Scientist: The target is a YlxR domain-containing protein from Bacillota: MKKRKIPMRKCVGCQEMMPKKSLLRVVITPDDETHIDTTGKKSGRGSYVCYDEECLNKAMKNKGLEKSLKAKINKEMYETIDYSIKRYNLLNKGNNEI

The starting minibinder is: SEQDELRAALRRRRRVLRAAQQGDVSKLRDAEAALRAFERGARRARNRQNRHIYKVLAEQTKDVIRVLRAHQ

The two are predicted to dock like this:
Amino acid sequence: MKKRKIPMRKCVGCQEMMPKKSLLRVVITPDDETHIDTTGKKSGRGSYVCYDEECLNKAMKNKGLEKSLKAKINKEMYETIDYSIKRYNLLNKGNNEI
Amino acid sequence: SEQDELRAALRRRRRVLRAAQQGDVSKLRDAEAALRAFERGARRARNRQNRHIYKVLAEQTKDVIRVLRAHQ
Repeated sequence: MKKRKIPMRKCVGCQEMMPKKSLLRVVITPDDETHIDTTGKKSGRGSYVCYDEECLNKAMKNKGLEKSLKAKINKEMYETIDYSIKRYNLLNKGNNEI
Repeated sequence: SEQDELRAALRRRRRVLRAAQQGDVSKLRDAEAALRAFERGARRARNRQNRHIYKVLAEQTKDVIRVLRAHQ
């Protein structure tokens, strides 16, 4: 059996390596706009944060997303990220995971 | 004014999310109306990042609607 590697990325909030699919991706597009990549298909440099409000709070305080993306993130985008985390946690209630 | 409208949309999204968290099916029509408003915002916004935010709100409100319908 050949082992294979689950794609891992670092959460900029807690600094832990996590499965990529468990992380919210924020991307800087070729037009220098910061987008939430809810599909995983957007082109551009990505940065990742856990679907965890504490990790988002840590990233906000440490400017982890801005440092990783080399871009500014405004308040409305941060609120949208927070909503995405809350919605994700709501939807995973049926799995008894979160 | 475009930014004021976006801030209002973000406040409306918060109410829609709370209805889903509480299983409050009486808010289903409000969630459906919010979805239409976010889709309109995505079409009308002049700022590209605001357009993206509206698209995210709309996409994720569809999931809230699914949760509320499951409680009927």

Colleague: All the structures and binding outcomes here are computed predictions rather than measurements.

Scientist: The first design mutates the binder at three positions: E39R, H52Y and V67I. What do the original residues touch?

Colleague: H52, in the binder's third helix, lies against the target's H35, I36 and M77 and hydrogen-bonds to the I36 backbone. E39, in the second helix, has no lasting target contact, and V67, in the third, grazes the target's L91.

The design is far superior by the score and becomes the running best. Y52 retains the backbone hydrogen bond and the packing on H35 and M77, while R39 and I67 touch as little as their predecessors. That points toward the tyrosine, though this design alone cannot separate the three mutations.

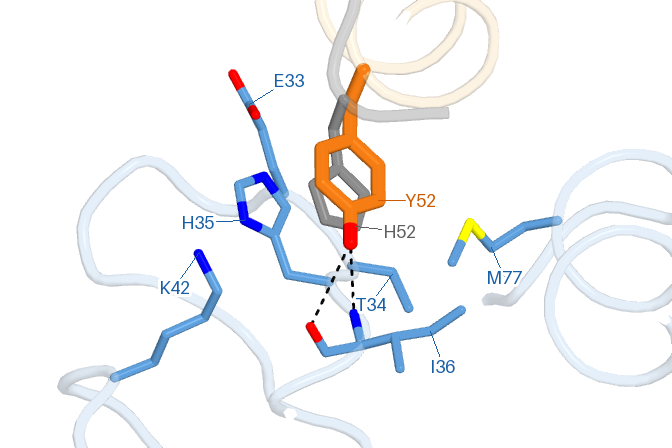
H52Y beside the target's H35, I36 and M77, with the old side chain gray, the new one orange and target residues blue. Here and below, any dashes link polar atoms that lie close in one sampled model; the text goes by what most predictions agree on, which may be fewer bonds.

Scientist: What happens with Y52H alone, putting histidine back against the target's H35 and M77?

Colleague: By the score it is far inferior, and no reliable bound arrangement is predicted. Since R39 and I67 are still present, this isolates the tyrosine's importance. Its larger ring probably covers that patch better, and the running best keeps it.

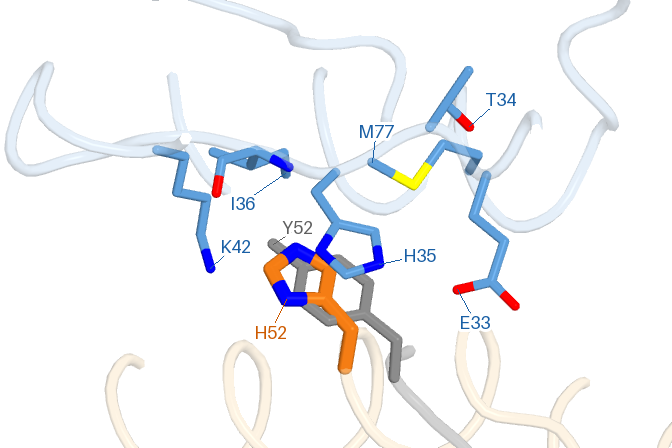
Y52H with the target's T34, H35, I36 and M77.

Scientist: How about L17R, in the binder's first helix?

Colleague: L17 rests on the target's Y83. The arginine design is inferior by the score, so leucine stays. R17 leans on the target's K86 instead, bringing two positive charges together, and the binder's R14 loses a salt bridge to E79. Repulsion and the lost nonpolar contact are both plausible causes.

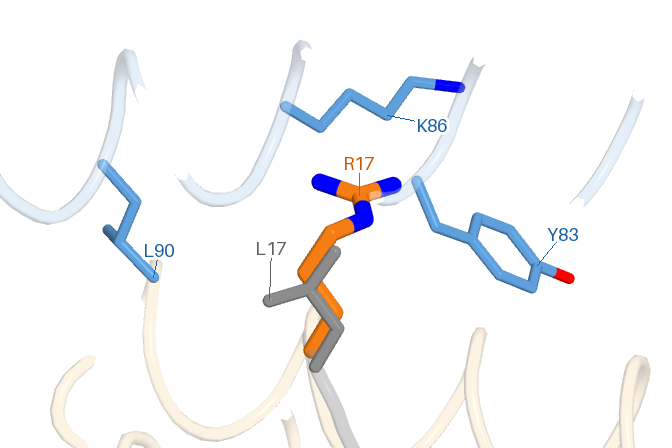
L17R near the target's Y83, K86 and L90.

Scientist: In the same helix, R7 packs against the target's E76 and forms a salt bridge with it. How does R7Y fare?

Colleague: It comes out inferior by the score and is dropped. Y7 only brushes the target's K75. A neutral ring cannot replace the charge pairing with E76, which likely explains the loss.

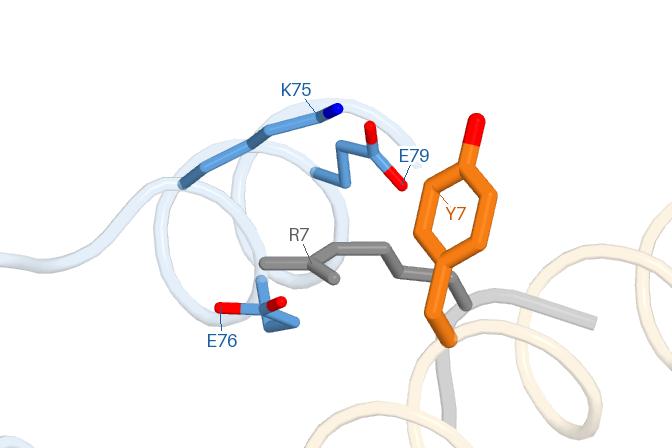
R7Y alongside the target's K75, E76 and E79.

Scientist: What does Q60W do?

Colleague: Q60, in the binder's third helix, lies against the target's R87. With tryptophan the design is superior by the score, making it the running best. W60 still meets R87 and also reaches I36, T80, Y83 and S84. The broad ring appears to fill the space between a target strand and helix, burying surface that glutamine leaves open.

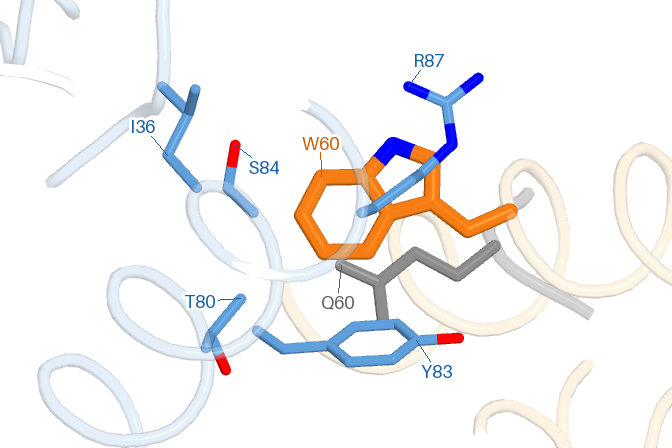
Q60W among the target's I36, T80, Y83, S84 and R87.

Scientist: Suppose L17F and Q49R come together.

Colleague: L17 now contacts the target's Y83 and K86. Q49, in the binder's third helix, sits on the target's T34 and hydrogen-bonds to its backbone. The pair is inferior by the score, and neither is kept.

F17 leaves Y83 and lies on K86, R87 and L90, while R49 trades the T34 contacts for a salt bridge to E33. The new contacts may not repay the old ones, but either mutation could be responsible.

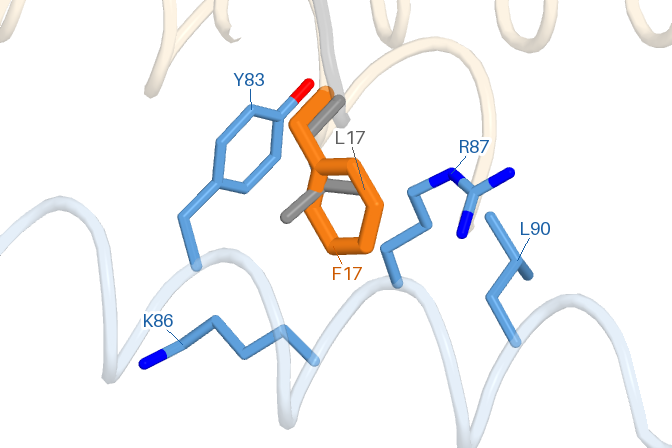
L17F with the target's Y83, K86, R87 and L90.

Scientist: Near the binder's N-terminus, Q3 and L6 both touch the target's E76, and Q3 hydrogen-bonds to it. What about Q3E with L6I?

Colleague: That design is far inferior by the score, leaving the running best unchanged. Both new residues still touch E76, but E3 puts a negative charge beside it in place of the hydrogen bond, and the binder's R7 no longer packs there. Repulsion is the natural suspect, although the isoleucine may contribute.

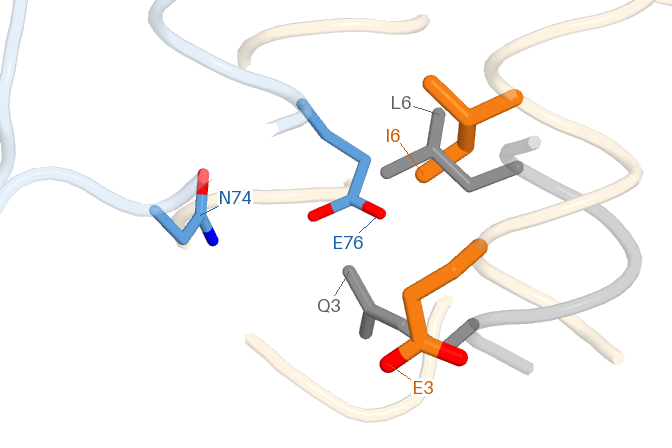
Q3E and L6I near the target's N74 and E76.

Scientist: And K27L with L57V?

Colleague: K27 is in a binder loop with no persistent target contact, and L57, in the third helix, rests on the target's Y83. By the score this design is superior, so both mutations enter the running best.

L27 remains off the interface and V57 still meets Y83. Elsewhere, the binder's R13 gains a salt bridge to the target's D82, while Y52 loses its packing on M77. These mixed shifts don't clearly explain the gain, and neither mutation can be credited alone.

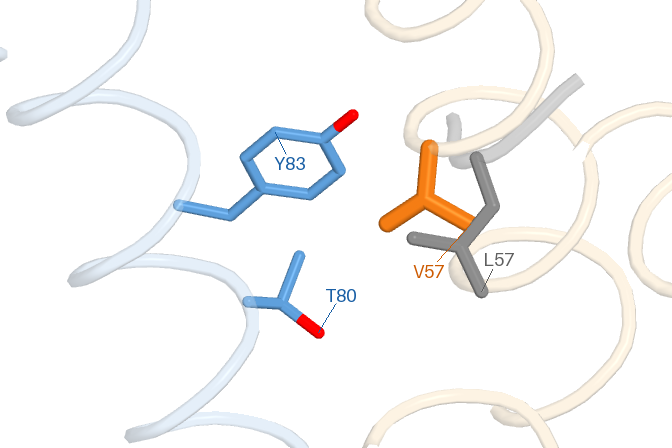
L57V beside the target's T80 and Y83.

Scientist: The binder's V57 touches the target's Y83, and its D63, in the same helix, forms a salt bridge with R87. How do V57A and D63V compare?

Colleague: Together they are about level with the running best by the score, and are not adopted. A57 has no stable target contact, and V63 only skims R87. Those interactions may be dispensable, or their loss may be offset as the binder's R13 finds hydrogen bonds to T80 and Y83.

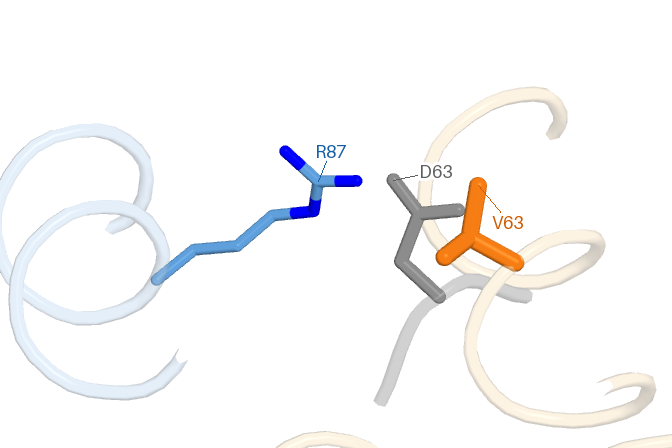
D63V next to the target's R87.

Scientist: What about V56F, also in the third helix?

Colleague: V56 makes only glancing contact with the target's T80. The phenylalanine design proves inferior by the score, so valine remains. F56 reaches I36, T80 and S84, but the binder's I53 loses T80 and its R13 loses E79 and D82. Those three new partners are also the ones W60 gained, among others, so a second ring may crowd the area. More contact at one position need not improve the whole interface.

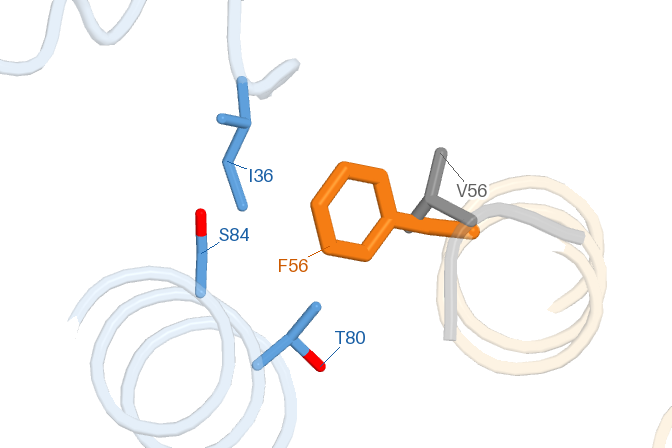
V56F facing the target's I36, T80 and S84.

Scientist: What if Q49I replaces the glutamine that hydrogen-bonds to the target's T34 backbone?

Colleague: The result is inferior by the score, and glutamine stays. I49 packs on the target's E33 instead, and its side chain cannot hydrogen-bond. The earlier design containing Q49R also lost the T34 bond, so both fit the idea that this strand prefers a partner for its backbone.

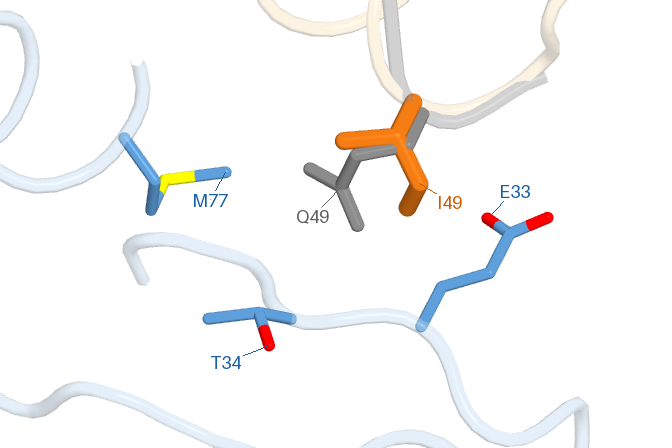
Q49I near the target's E33, T34 and M77.

Scientist: A20, in the binder's first helix, touches the target's L90. What does A20I change?

Colleague: The two designs are roughly tied by the score, so alanine is retained. I20 meets both L90 and L91, and the binder's L17 adds contacts with R87 and L90. The nonpolar match looks reasonable, yet the extra packing brings no clear predicted benefit.

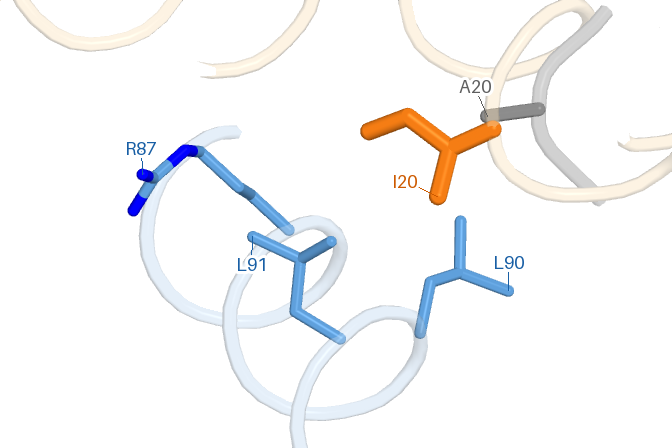
A20I with the target's R87, L90 and L91.

Scientist: How does R13F do, in that same helix?

Colleague: R13 lies along the target's E79 and Y83 and forms a salt bridge with D82. Phenylalanine is superior by the score and joins the running best. F13 touches only Y83, while the binder's L10 gains contacts with E79 and Y83, and its L17 and V57 come away from Y83. Ring-to-ring packing, together with that rearrangement, may be worth more than a salt bridge from a flexible side chain.

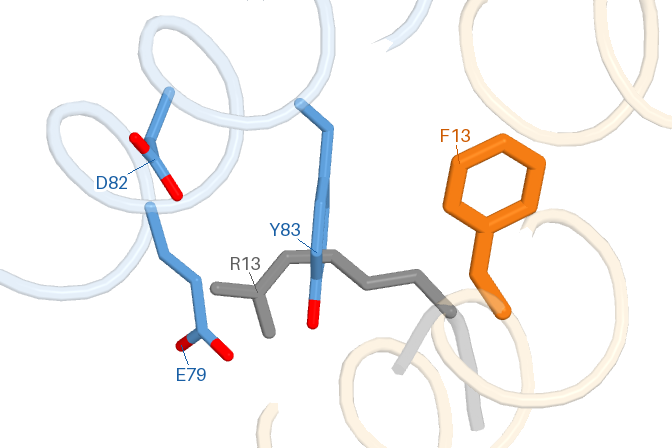
R13F beside the target's E79, D82 and Y83.

Scientist: What comes of combining R7V, Q21S and I53R?

Colleague: R7 pairs with the target's E76, close to K75. Q21, further along the first helix, touches L90, and I53, in the third, sits against E76, M77 and T80. The combination is far inferior by the score and is discarded.

No dependable binding geometry is predicted, so new contacts cannot be read. Removing the salt bridge and putting a long, charged arginine into a packed site could both hurt, but none of the three mutations is isolated.

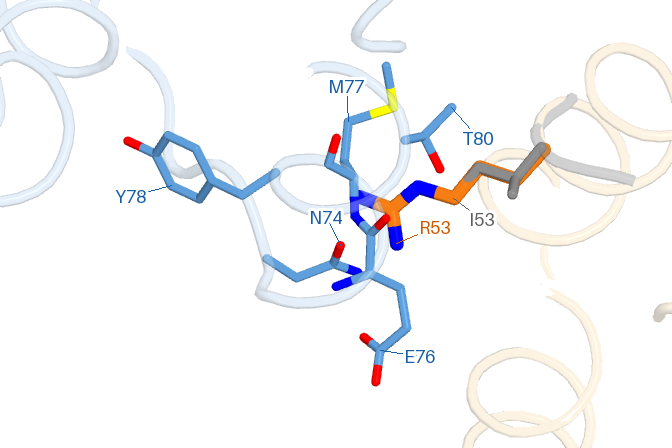
I53R, overlaid on the earlier design's pose, near the target's E76, M77 and T80.

Scientist: The binder's W60 contacts the target's I36, T80, Y83, S84 and R87. What does W60Q do in this setting?

Colleague: By the score, the reversal is inferior, so tryptophan stays. Q60 touches Y83, S84 and R87 but misses I36 and T80, and the binder's I53 also loses T80. This agrees with the earlier Q60W result and suggests that the ring's reach is what counts.

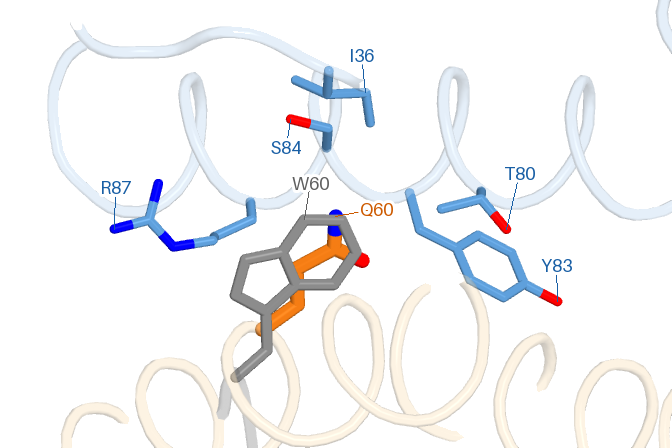
W60Q among the target's I36, T80, Y83, S84 and R87.

Scientist: And R7K with L10M?

Colleague: R7 has its salt bridge to the target's E76. L10, a helical turn away, packs on E76, E79 and Y83, with a backbone hydrogen bond to Y83. This design ranks as inferior by the score, and neither mutation is carried forward.

K7 hardly reaches E76, while M10 keeps the packing and adds T80 but lacks the hydrogen bond. Positive charge alone may not substitute for arginine's reach, though the methionine could share the blame.

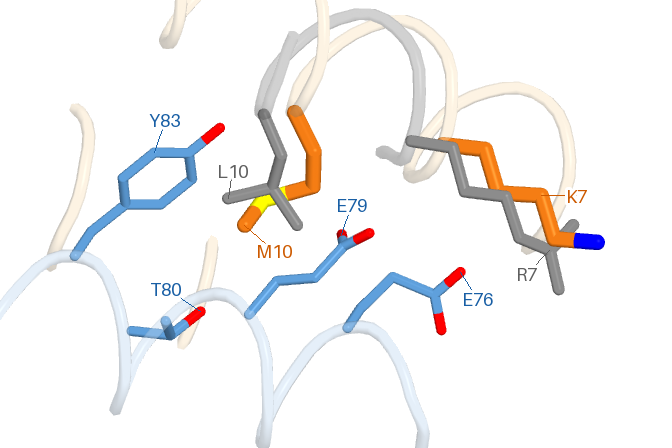
R7K and L10M with the target's E76, E79, T80 and Y83.

Scientist: Which design is best overall?

Colleague: The one carrying R13F, K27L, E39R, H52Y, L57V, Q60W and V67I. It is far superior to the start by the score, and its interface is predicted with confidence.

Its sequence is: SEQDELRAALRRFRRVLRAAQQGDVSLLRDAEAALRAFRRGARRARNRQNRYIYKVVAEWTKDVIRILRAHQ

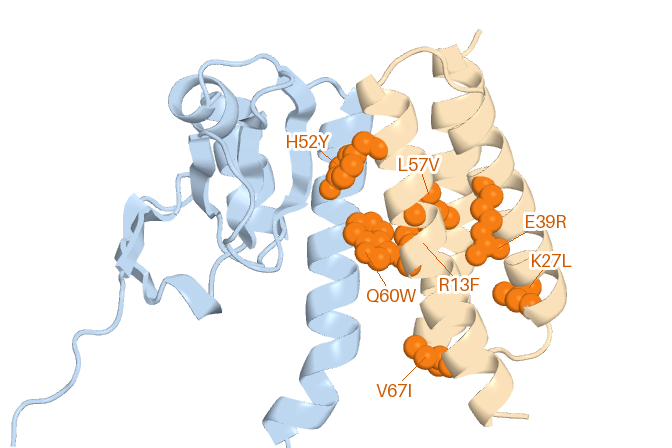
The whole final complex, with the target pale blue, the binder pale orange and side chains that differ from the start as orange spheres.

Scientist: What does this target want from a binder?

Colleague: The predictions favor two helices carrying well-placed aromatic side chains. The clearest are tyrosine at binder position 52 against the target's H35 and M77, tryptophan at 60 reaching from I36 to R87, and phenylalanine at 13 on Y83. The binder's L10, L17 and I53 supply nonpolar packing around them, and position 56 does better with valine than with another ring.

Among polar contacts, the predictions favor arginine at binder position 7 for the target's E76, and glutamine at 49 for the T34 backbone. The binder's Q3 also hydrogen-bonds to E76, while its R48 and D63 pair with E33 and R87, although the D63 bridge may be optional.

They argue against arginine at binder position 17, beside the target's K86. Designs that combine mutations also suggest, less firmly, avoiding negative charge at position 3, beside E76, and a bulky charged residue at 53.